User: A tyrosine, the first of an adjacent pair on a strand, stands out at the site of interest on this target, a PqqD family protein from Alteromonadaceae.

The target sequence is: MPNKPNAVKLAESALVQKVSEEMVILDVNNGQYYTLNEVAADMVELVRLGSSTDEIVNAICSQYDAKESEVEADLHALLATLLDKQLVYSVD

The starting nanobody is: QVQLQESGGGLVQAGGSLRLSCAASGNDVSDSIMGWYRQAPGKEREFVASILNSGAIFYADSVKGRFTISRDNAKNTVYLQMNSLKPEDTAVYYCAVFPRGDIYGDDDDDYWGQGTQVTVSS

Predicted starting complex, target first:
């Protein structure tokens, strides 16, 4: 399984809403919800807008003055979790 | 250990309104998501609306603008105001409570009411 898929989309069952600086993702199939911190919320918002993984890394690095390798690792961990929960799917 | 009781269903003409209520009893549900699902004959259960204790609200696209969810945490009760009802809204409506989610959770321990029938005639 690749560490970083080229692009993903939110599953139709995954509803998202930003609350303050955090984000809630609700899986409507089972009622589970997840709270994402500010950085992860920004990453998922970019997924919603159709950004590729490379575009997400660049945007987050610019916004948070963060090292590319750290952002890539954080994005990979987030996407792996979302893929495992079937909250996103790969579209390449 | 949560018991859910729906009320407010019934028969209504298209274009009419109904207000569903669901009272939760048993364990404390103040940190839980409360919501509504529905199931029409021969169809899978579908999401309608949910509301978090923080006030964050989710709606299915099919009901946006017509249905309003709210909750009264003091009464452990969730409400669904259904306006501009259509025959397609005919279903058994289930109240549900979803305990605090764990991103690494291994089960779908949620609580469901017995359902209340909503029938919309043309």
């Amino acid at each position: 399984m690749p560490n970083k898929p080229n692009a993903v989309k939110l599953a139709e069952s995954a509803l998202v809403q930003k609350v303050s600086e955090e984000m809630v993702i609700l899986d409507v199939n089972n009622g589970q919800y997840y709270t994402l911190n500010e950085v992860a919320a920004d990453m998922v918002e970019l997924v919603r807008l159709g950004s590729s993984t490379d575009e997400i890394v660049n945007a987050i690095c610019s916004q948070y003055d963060a090292k590319e390798s750290e952002v890539e690792a954080d994005l990979h961990a987030l996407l792996a979790t979302l893929l495992d929960k079937q909250l996103v799917y790969s579209v390449d | 250990q949560v018991q859910l009781q729906e009320s407010g269903g019934g028969l209504v003409q298209a274009g009419g309104s109904l207000r569903l209520s669901c009272a939760a009893s048993g364990n404390d549900v103040s940190d839980s998501i409360m919501g509504w699902y529905r199931q029409a004959p021969g169809k899978e259960r579908e999401f309608v609306a949910s509301i978090l204790n923080s006030g964050a609200i989710f709606y299915a696209d099919s009901v946006k603008g017509r249905f309003t969810i709210s909750r009264d945490n003091a009464k452990n009760t969730v409400y669904l105001q259904m306006n501009s009802l259509k025959p397609e809204d005919t279903a058994v409506y289930y109240c549900a409570v979803f305990p605090r989610g764990d991103i690494y959770g291994d089960d779908d321990d949620d609580y469901w009411g017995q359902g209340t029938q909503v029938t919309v005639s043309s």

Expert: All structures and outcomes here come from computation, with no experiment behind them. Numbering runs sequentially along each chain, without an antibody scheme. Each trial is compared with the parent sequence, the best design so far. The starting nanobody has no reliable placement on the target.

User: Do tryptophan in place of the binder's Leu52, leucine in place of Gly101 and valine in place of Asp108 push affinity up or down?

Expert: Down, by prediction, so they are dropped. Neither the start nor this CDR2 and CDR3 variant docks convincingly, leaving no contacts to explain the difference.

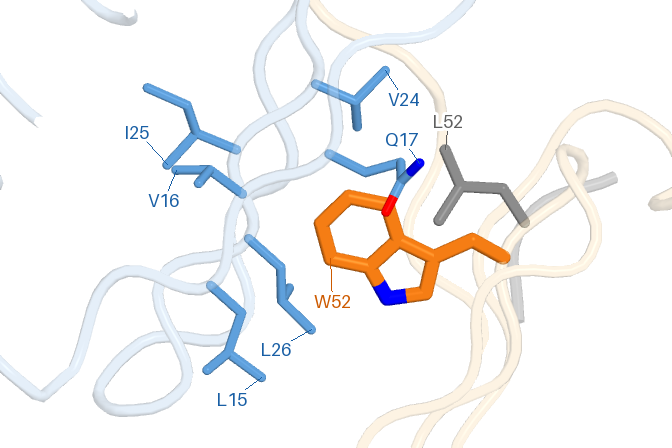
Tryptophan in place of Leu52 is shown with target Gln17, Val24 and Leu26, with the old side chain gray, the new orange and the target blue. These views use one predicted model apiece and draw its polar contacts as dashes; the text counts only contacts that most of the models share.

User: Could lysine in place of Arg100 and valine in place of Gly101 weaken the interaction?

Expert: Unlikely; they are predicted to strengthen it, and both enter the parent sequence. CDR3 now settles along a target strand: Lys100 rests on target Thr35, and Val101 forms backbone-to-backbone hydrogen bonds with target Tyr33 and Thr35. Valine favors extended backbones more than glycine does, which may help, though neither mutation is tested alone.

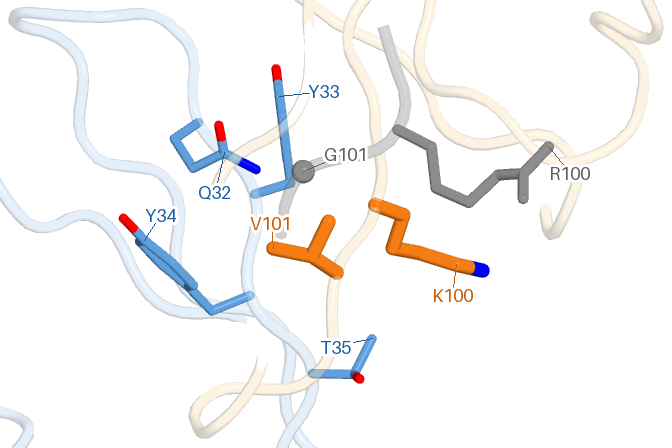
Lysine in place of Arg100 and valine in place of Gly101 appear with target Gln32 through Thr35.

User: Does lysine in place of Ala56 strengthen the binder's hold?

Expert: No, predicted binding gets weaker, and alanine stays. Either CDR2 residue lies against target Gln17, and binder Tyr37 even gains contact with target Gly31, so the contacts do not explain the loss.

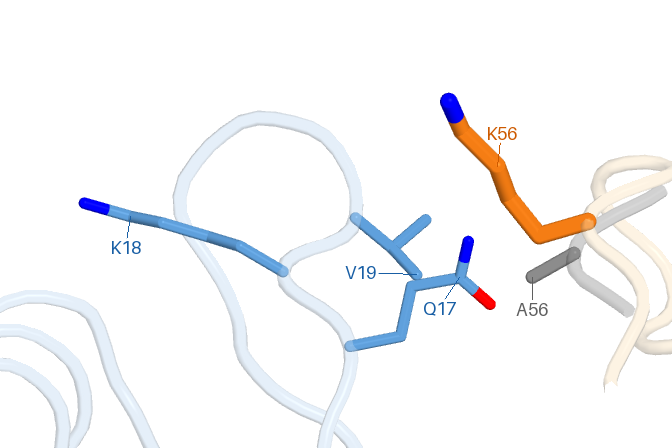
Lysine in place of Ala56 is shown with target Gln17, Lys18 and Val19.

User: Would valine in place of Ile33 and leucine in place of Pro99 hurt how the binder sticks?

Expert: Yes, they are predicted to hurt, and neither is kept. In CDR1, valine meets target Tyr33 as isoleucine does, while in CDR3 leucine loses proline's faint contact with it. Poorer coverage of that ring may be the cause.

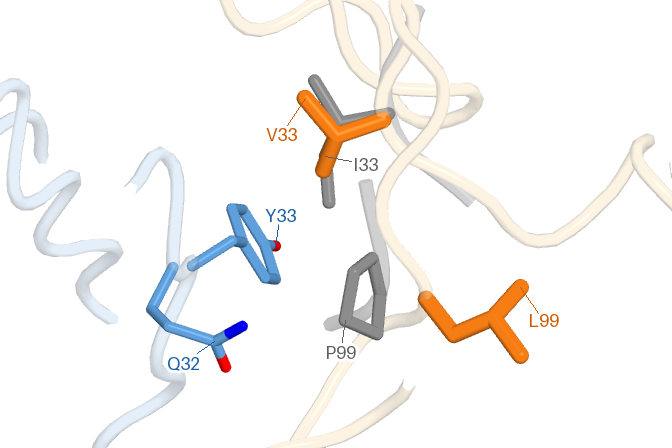
Valine in place of Ile33 and leucine in place of Pro99 appear with target Gln32 and Tyr33.

User: How does a variant with isoleucine in place of Phe58 and phenylalanine in place of Ile103 compare with the parent sequence?

Expert: It falls far short in predicted affinity and has no dependable placement. In the parent sequence, Phe58 of CDR2 covers target Leu15, Val16, Gln17, Val24 and Leu26. Ile103 of CDR3 nestles among target Tyr34, Leu36, Leu82 and Lys85 and pairs backbones with Thr35. Both replacements are hydrophobic, so shape probably matters at one or both positions.

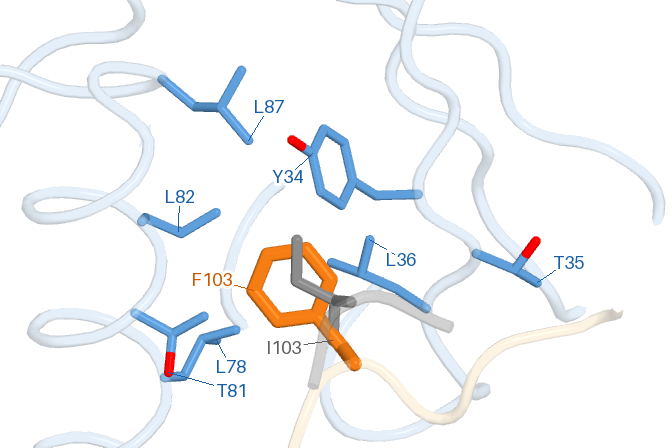
Phenylalanine in place of Ile103 is shown with target Tyr34, Leu36, Leu78 and Leu82.

User: Which way does affinity move with arginine in place of each of Ser50, Tyr59 and Pro99?

Expert: Sharply down in the predictions, with no credible complex, so all are discarded. Ser50 in CDR2 touches and hydrogen-bonds to target Tyr33, whereas Tyr59 and Pro99 only graze target Leu15 and Tyr33, respectively. Long, charged side chains may crowd this surface.

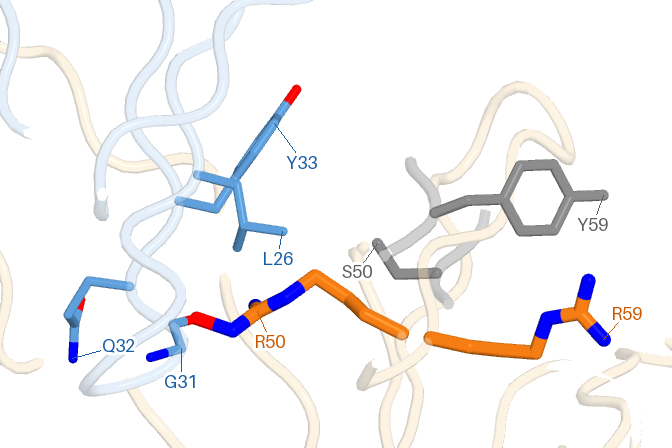
Arginines in place of Ser50 and Tyr59 appear with target Leu26, Gly31, Gln32 and Tyr33.

User: Could leucine in place of Ile57 and glycine in place of Phe98 weaken the interaction?

Expert: Yes, a large weakening is predicted, and the parent sequence stands. Ile57 in CDR2 only brushes target Gln17, while Phe98 in CDR3 leans on target Tyr33. The variant cannot be placed reliably. Glycine removes a ring and may loosen the loop, but its effect is not isolated.

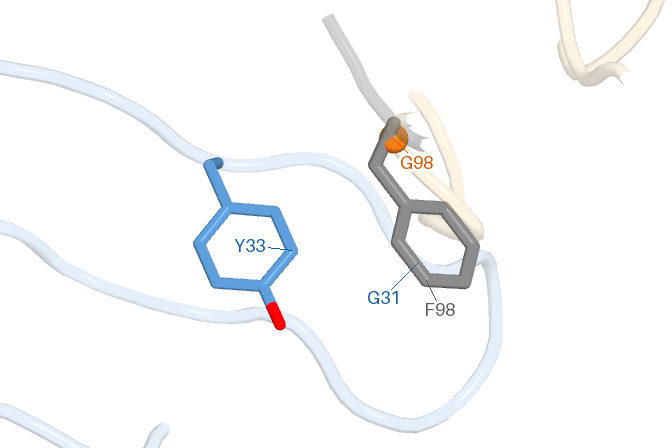
Glycine in place of Phe98 is laid onto the earlier design's pose, with target Gly31 and Tyr33.

User: Do threonine in place of Ile57 and glutamine in place of Pro99 strengthen the hold?

Expert: Yes, modelled binding strengthens, and both carry forward. Position 57 goes from a glancing contact to a backbone hydrogen bond with target Gln17, while Gln99 skims target Tyr33 as proline does. The backbones of binder Val101 and Asp108 gain hydrogen bonds to target Thr35 and Gln32, respectively, suggesting better-seated loops.

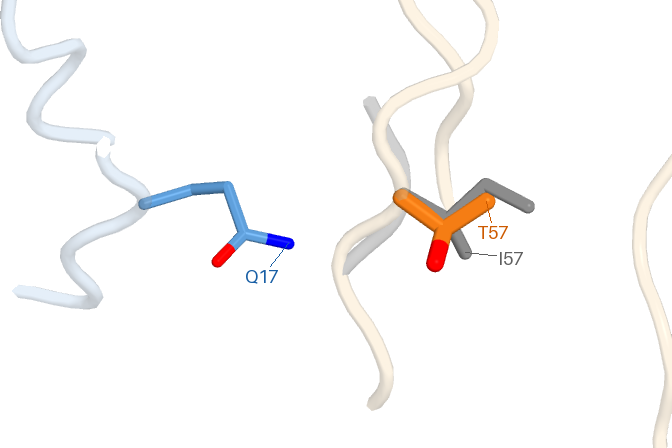
Threonine in place of Ile57 is shown with target Gln17.

User: Would glutamine in place of Ser50 hurt binding?

Expert: Yes, it is predicted to hurt badly, so serine stays. Serine's close, hydrogen-bonded fit against target Tyr33 gives way to no trustworthy docking at all. Glutamine can also hydrogen-bond, so size is the likely problem, consistent with the arginine trial.

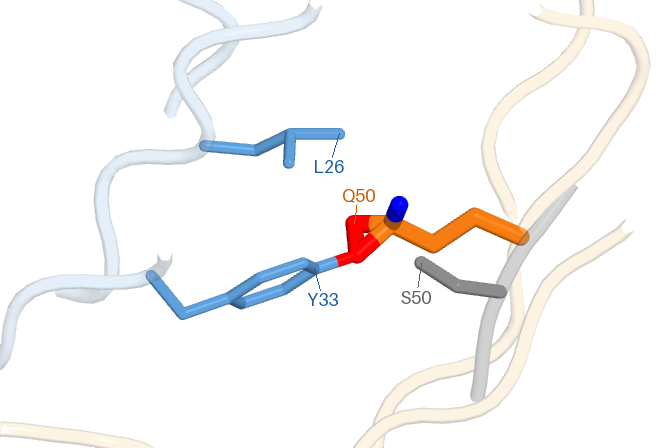
Glutamine in place of Ser50 appears with target Leu26 and Tyr33.

User: How does affinity compare with lysine in place of Ala56 and glutamate in place of Asp102?

Expert: It is computed to fall far below that of the parent sequence, and the placement becomes uncertain. Ala56 lightly touches target Gln17 and Val19, as Asp102 in CDR3 does target Tyr34 and Thr35. Such faint contacts explain little. Lysine alone is unfavorable in an earlier trial, but glutamate's share is unknown.

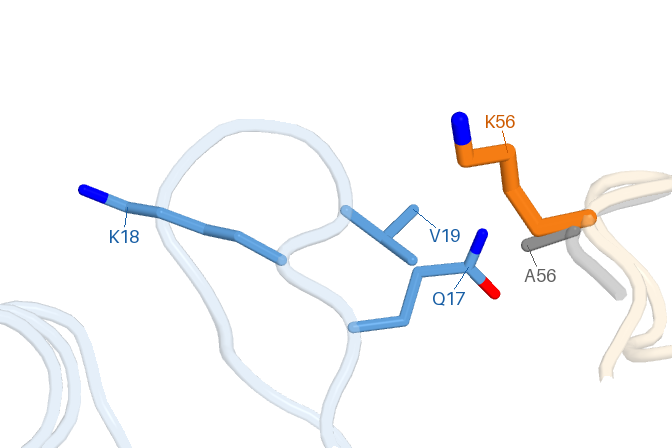
Lysine in place of Ala56 appears with target Gln17, Lys18 and Val19.

User: Could tyrosine in place of Phe98 and valine in place of Ile103 weaken the interaction?

Expert: Yes, greatly, by prediction, and both are dropped. Phe98 lies against target Gly31 and Tyr33, and Ile103 sits between the target's strand and helix, but the variant finds no convincing fit. An added hydroxyl at 98, a shorter side chain at 103, or both could be responsible.

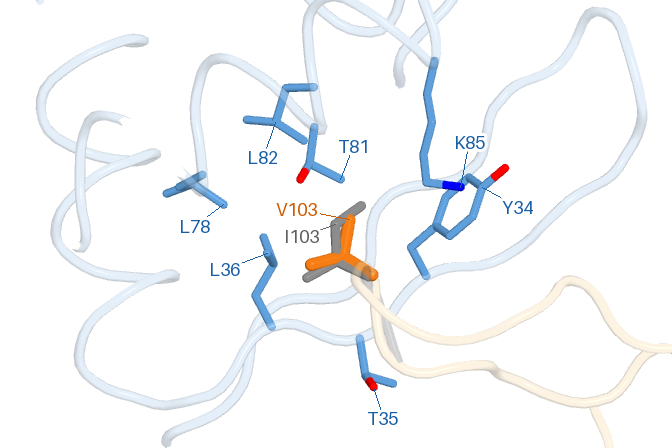
Valine in place of Ile103 is shown with target Tyr34, Leu36, Leu82 and Lys85.

User: Does alanine in place of Asp110 strengthen the binder's hold?

Expert: Yes, stronger binding is predicted, and alanine joins the parent sequence. This CDR3 aspartate hardly reaches target Asn30, and alanine makes no lasting target contact. No new contact explains the gain; removing a charge from an acidic loop may favor its bound shape.

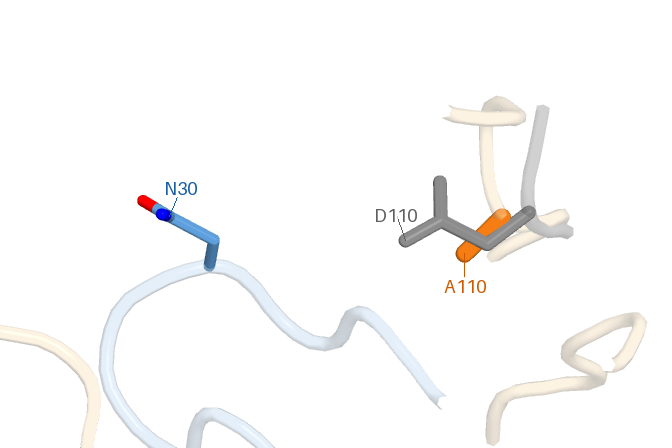
Alanine in place of Asp110 appears with target Asn30.

User: Would tryptophan in place of Val101 hurt how the binder sticks?

Expert: Yes, it is predicted to hurt severely, so valine remains. Tryptophan keeps the contact with target Tyr34 and the hydrogen bonds to Thr35, but loses backbone pairing with target Tyr33. Binder Phe58 also loses touch with that tyrosine. The bulky ring plausibly disturbs the pairing of the strands.

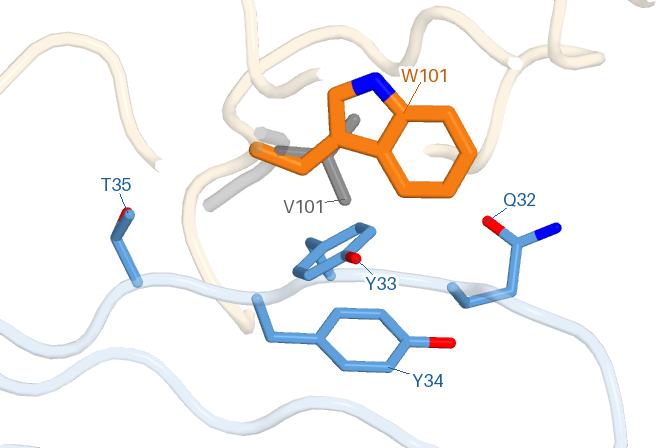
Tryptophan in place of Val101 is shown with target Gln32 through Thr35.

User: How does a variant with isoleucine in place of Lys100 and histidine in place of Asp107 compare?

Expert: Its predicted affinity closely matches that of the parent sequence, which is retained. Ile100 reaches target Val24, Tyr33 and Tyr34 as well as Thr35. His107, also in CDR3, still touches target Gln32, contacts Tyr34 and bonds to the Tyr33 backbone, but lacks aspartate's hydrogen bond to target Tyr34 and salt bridge with Lys85. Other contacts shift both ways, so gains and losses may cancel.

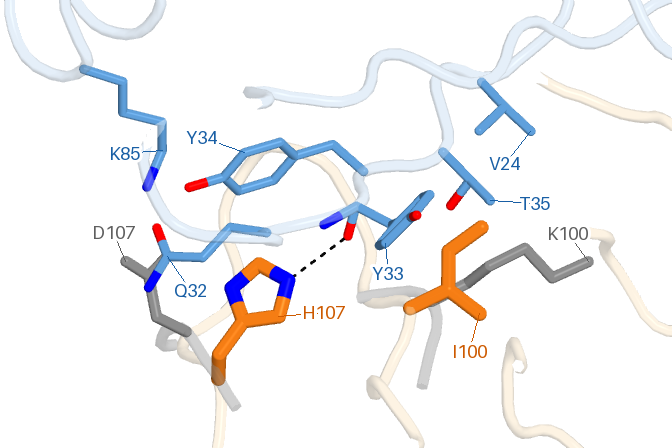
Isoleucine in place of Lys100 and histidine in place of Asp107 appear with target Val24, Tyr33, Tyr34 and Lys85.

User: Does asparagine in place of Phe98 push affinity up or down?

Expert: Neither direction, the predictions suggest, so phenylalanine stays. Asparagine still touches target Tyr33 and trades packing against target Gly31 for a hydrogen bond to its backbone, while binder Tyr37 loses its bond to the target Val28 backbone. An aromatic ring seems dispensable here.

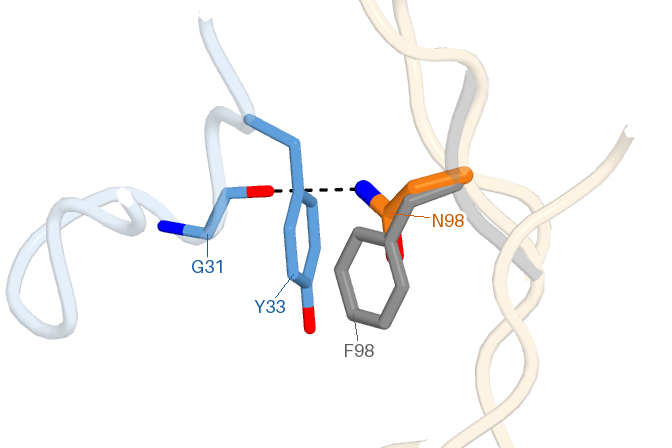
Asparagine in place of Phe98 is shown with target Gly31 and Tyr33.

User: Could histidine in place of Tyr59, methionine in place of Lys100 and glutamate in place of Asp108 weaken the interaction?

Expert: Unlikely; they are expected to strengthen it, and all are kept. Position 59 still grazes target Leu15, and the backbone at 108 still bonds to target Gln32. Met100 adds target Val24 and Tyr33 to lysine's Thr35 contact, although binder Val101 loses a hydrogen bond to Thr35. A flexible, nonpolar side chain plausibly suits that patch, but methionine is not tested alone.

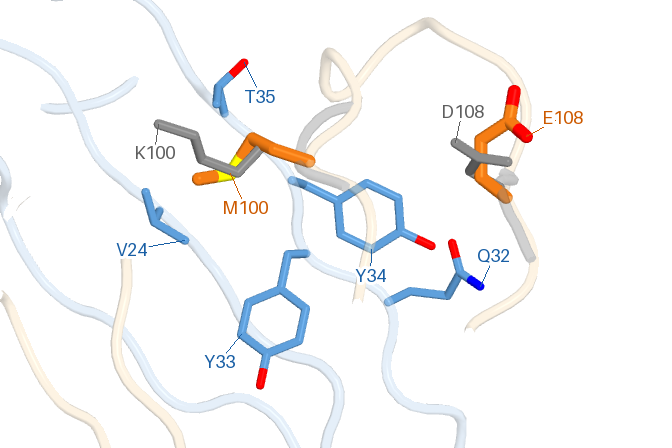
Methionine in place of Lys100 and glutamate in place of Asp108 appear with target Val24, Gln32, Tyr33 and Thr35.

User: Which design is best overall, and what does this target want?

Expert: That latest variant is best, predicted to bind far better than the start, with a confidently modelled interface.

Its sequence is: QVQLQESGGGLVQAGGSLRLSCAASGNDVSDSIMGWYRQAPGKEREFVASILNSGATFHADSVKGRFTISRDNAKNTVYLQMNSLKPEDTAVYYCAVFQMVDIYGDDEDAYWGQGTQVTVSS

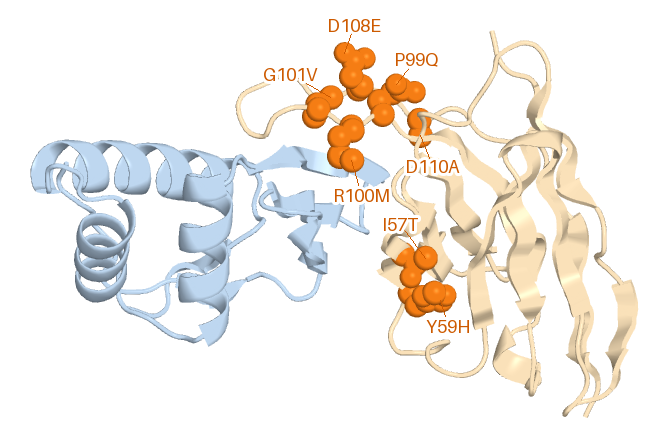
The whole complex shows the target pale blue and the binder pale orange, with side chains that differ from the start as orange spheres.

The predictions favor a CDR3 that pairs backbones with target Tyr33 and Thr35, using compact, branched Val101 and Ile103. Binder Ile103 and Tyr104 also reach the target helix, Asp107 supplies a negative charge for target Lys85, and a nonpolar residue at 100 extends to target Val24.

Around target Tyr33, they favor binder Ile33, a small hydrogen-bonding Ser50, and phenylalanine or asparagine at 98. The rings of binder Phe58 and framework Phe47 cover target Leu15 and Leu26.

They disfavor long side chains at binder position 50, tryptophan at 101 and lysine at 56, and prefer alanine to aspartate at 110. Replacing Phe58 or Ile103 also looks risky, though that evidence comes only from combined mutations.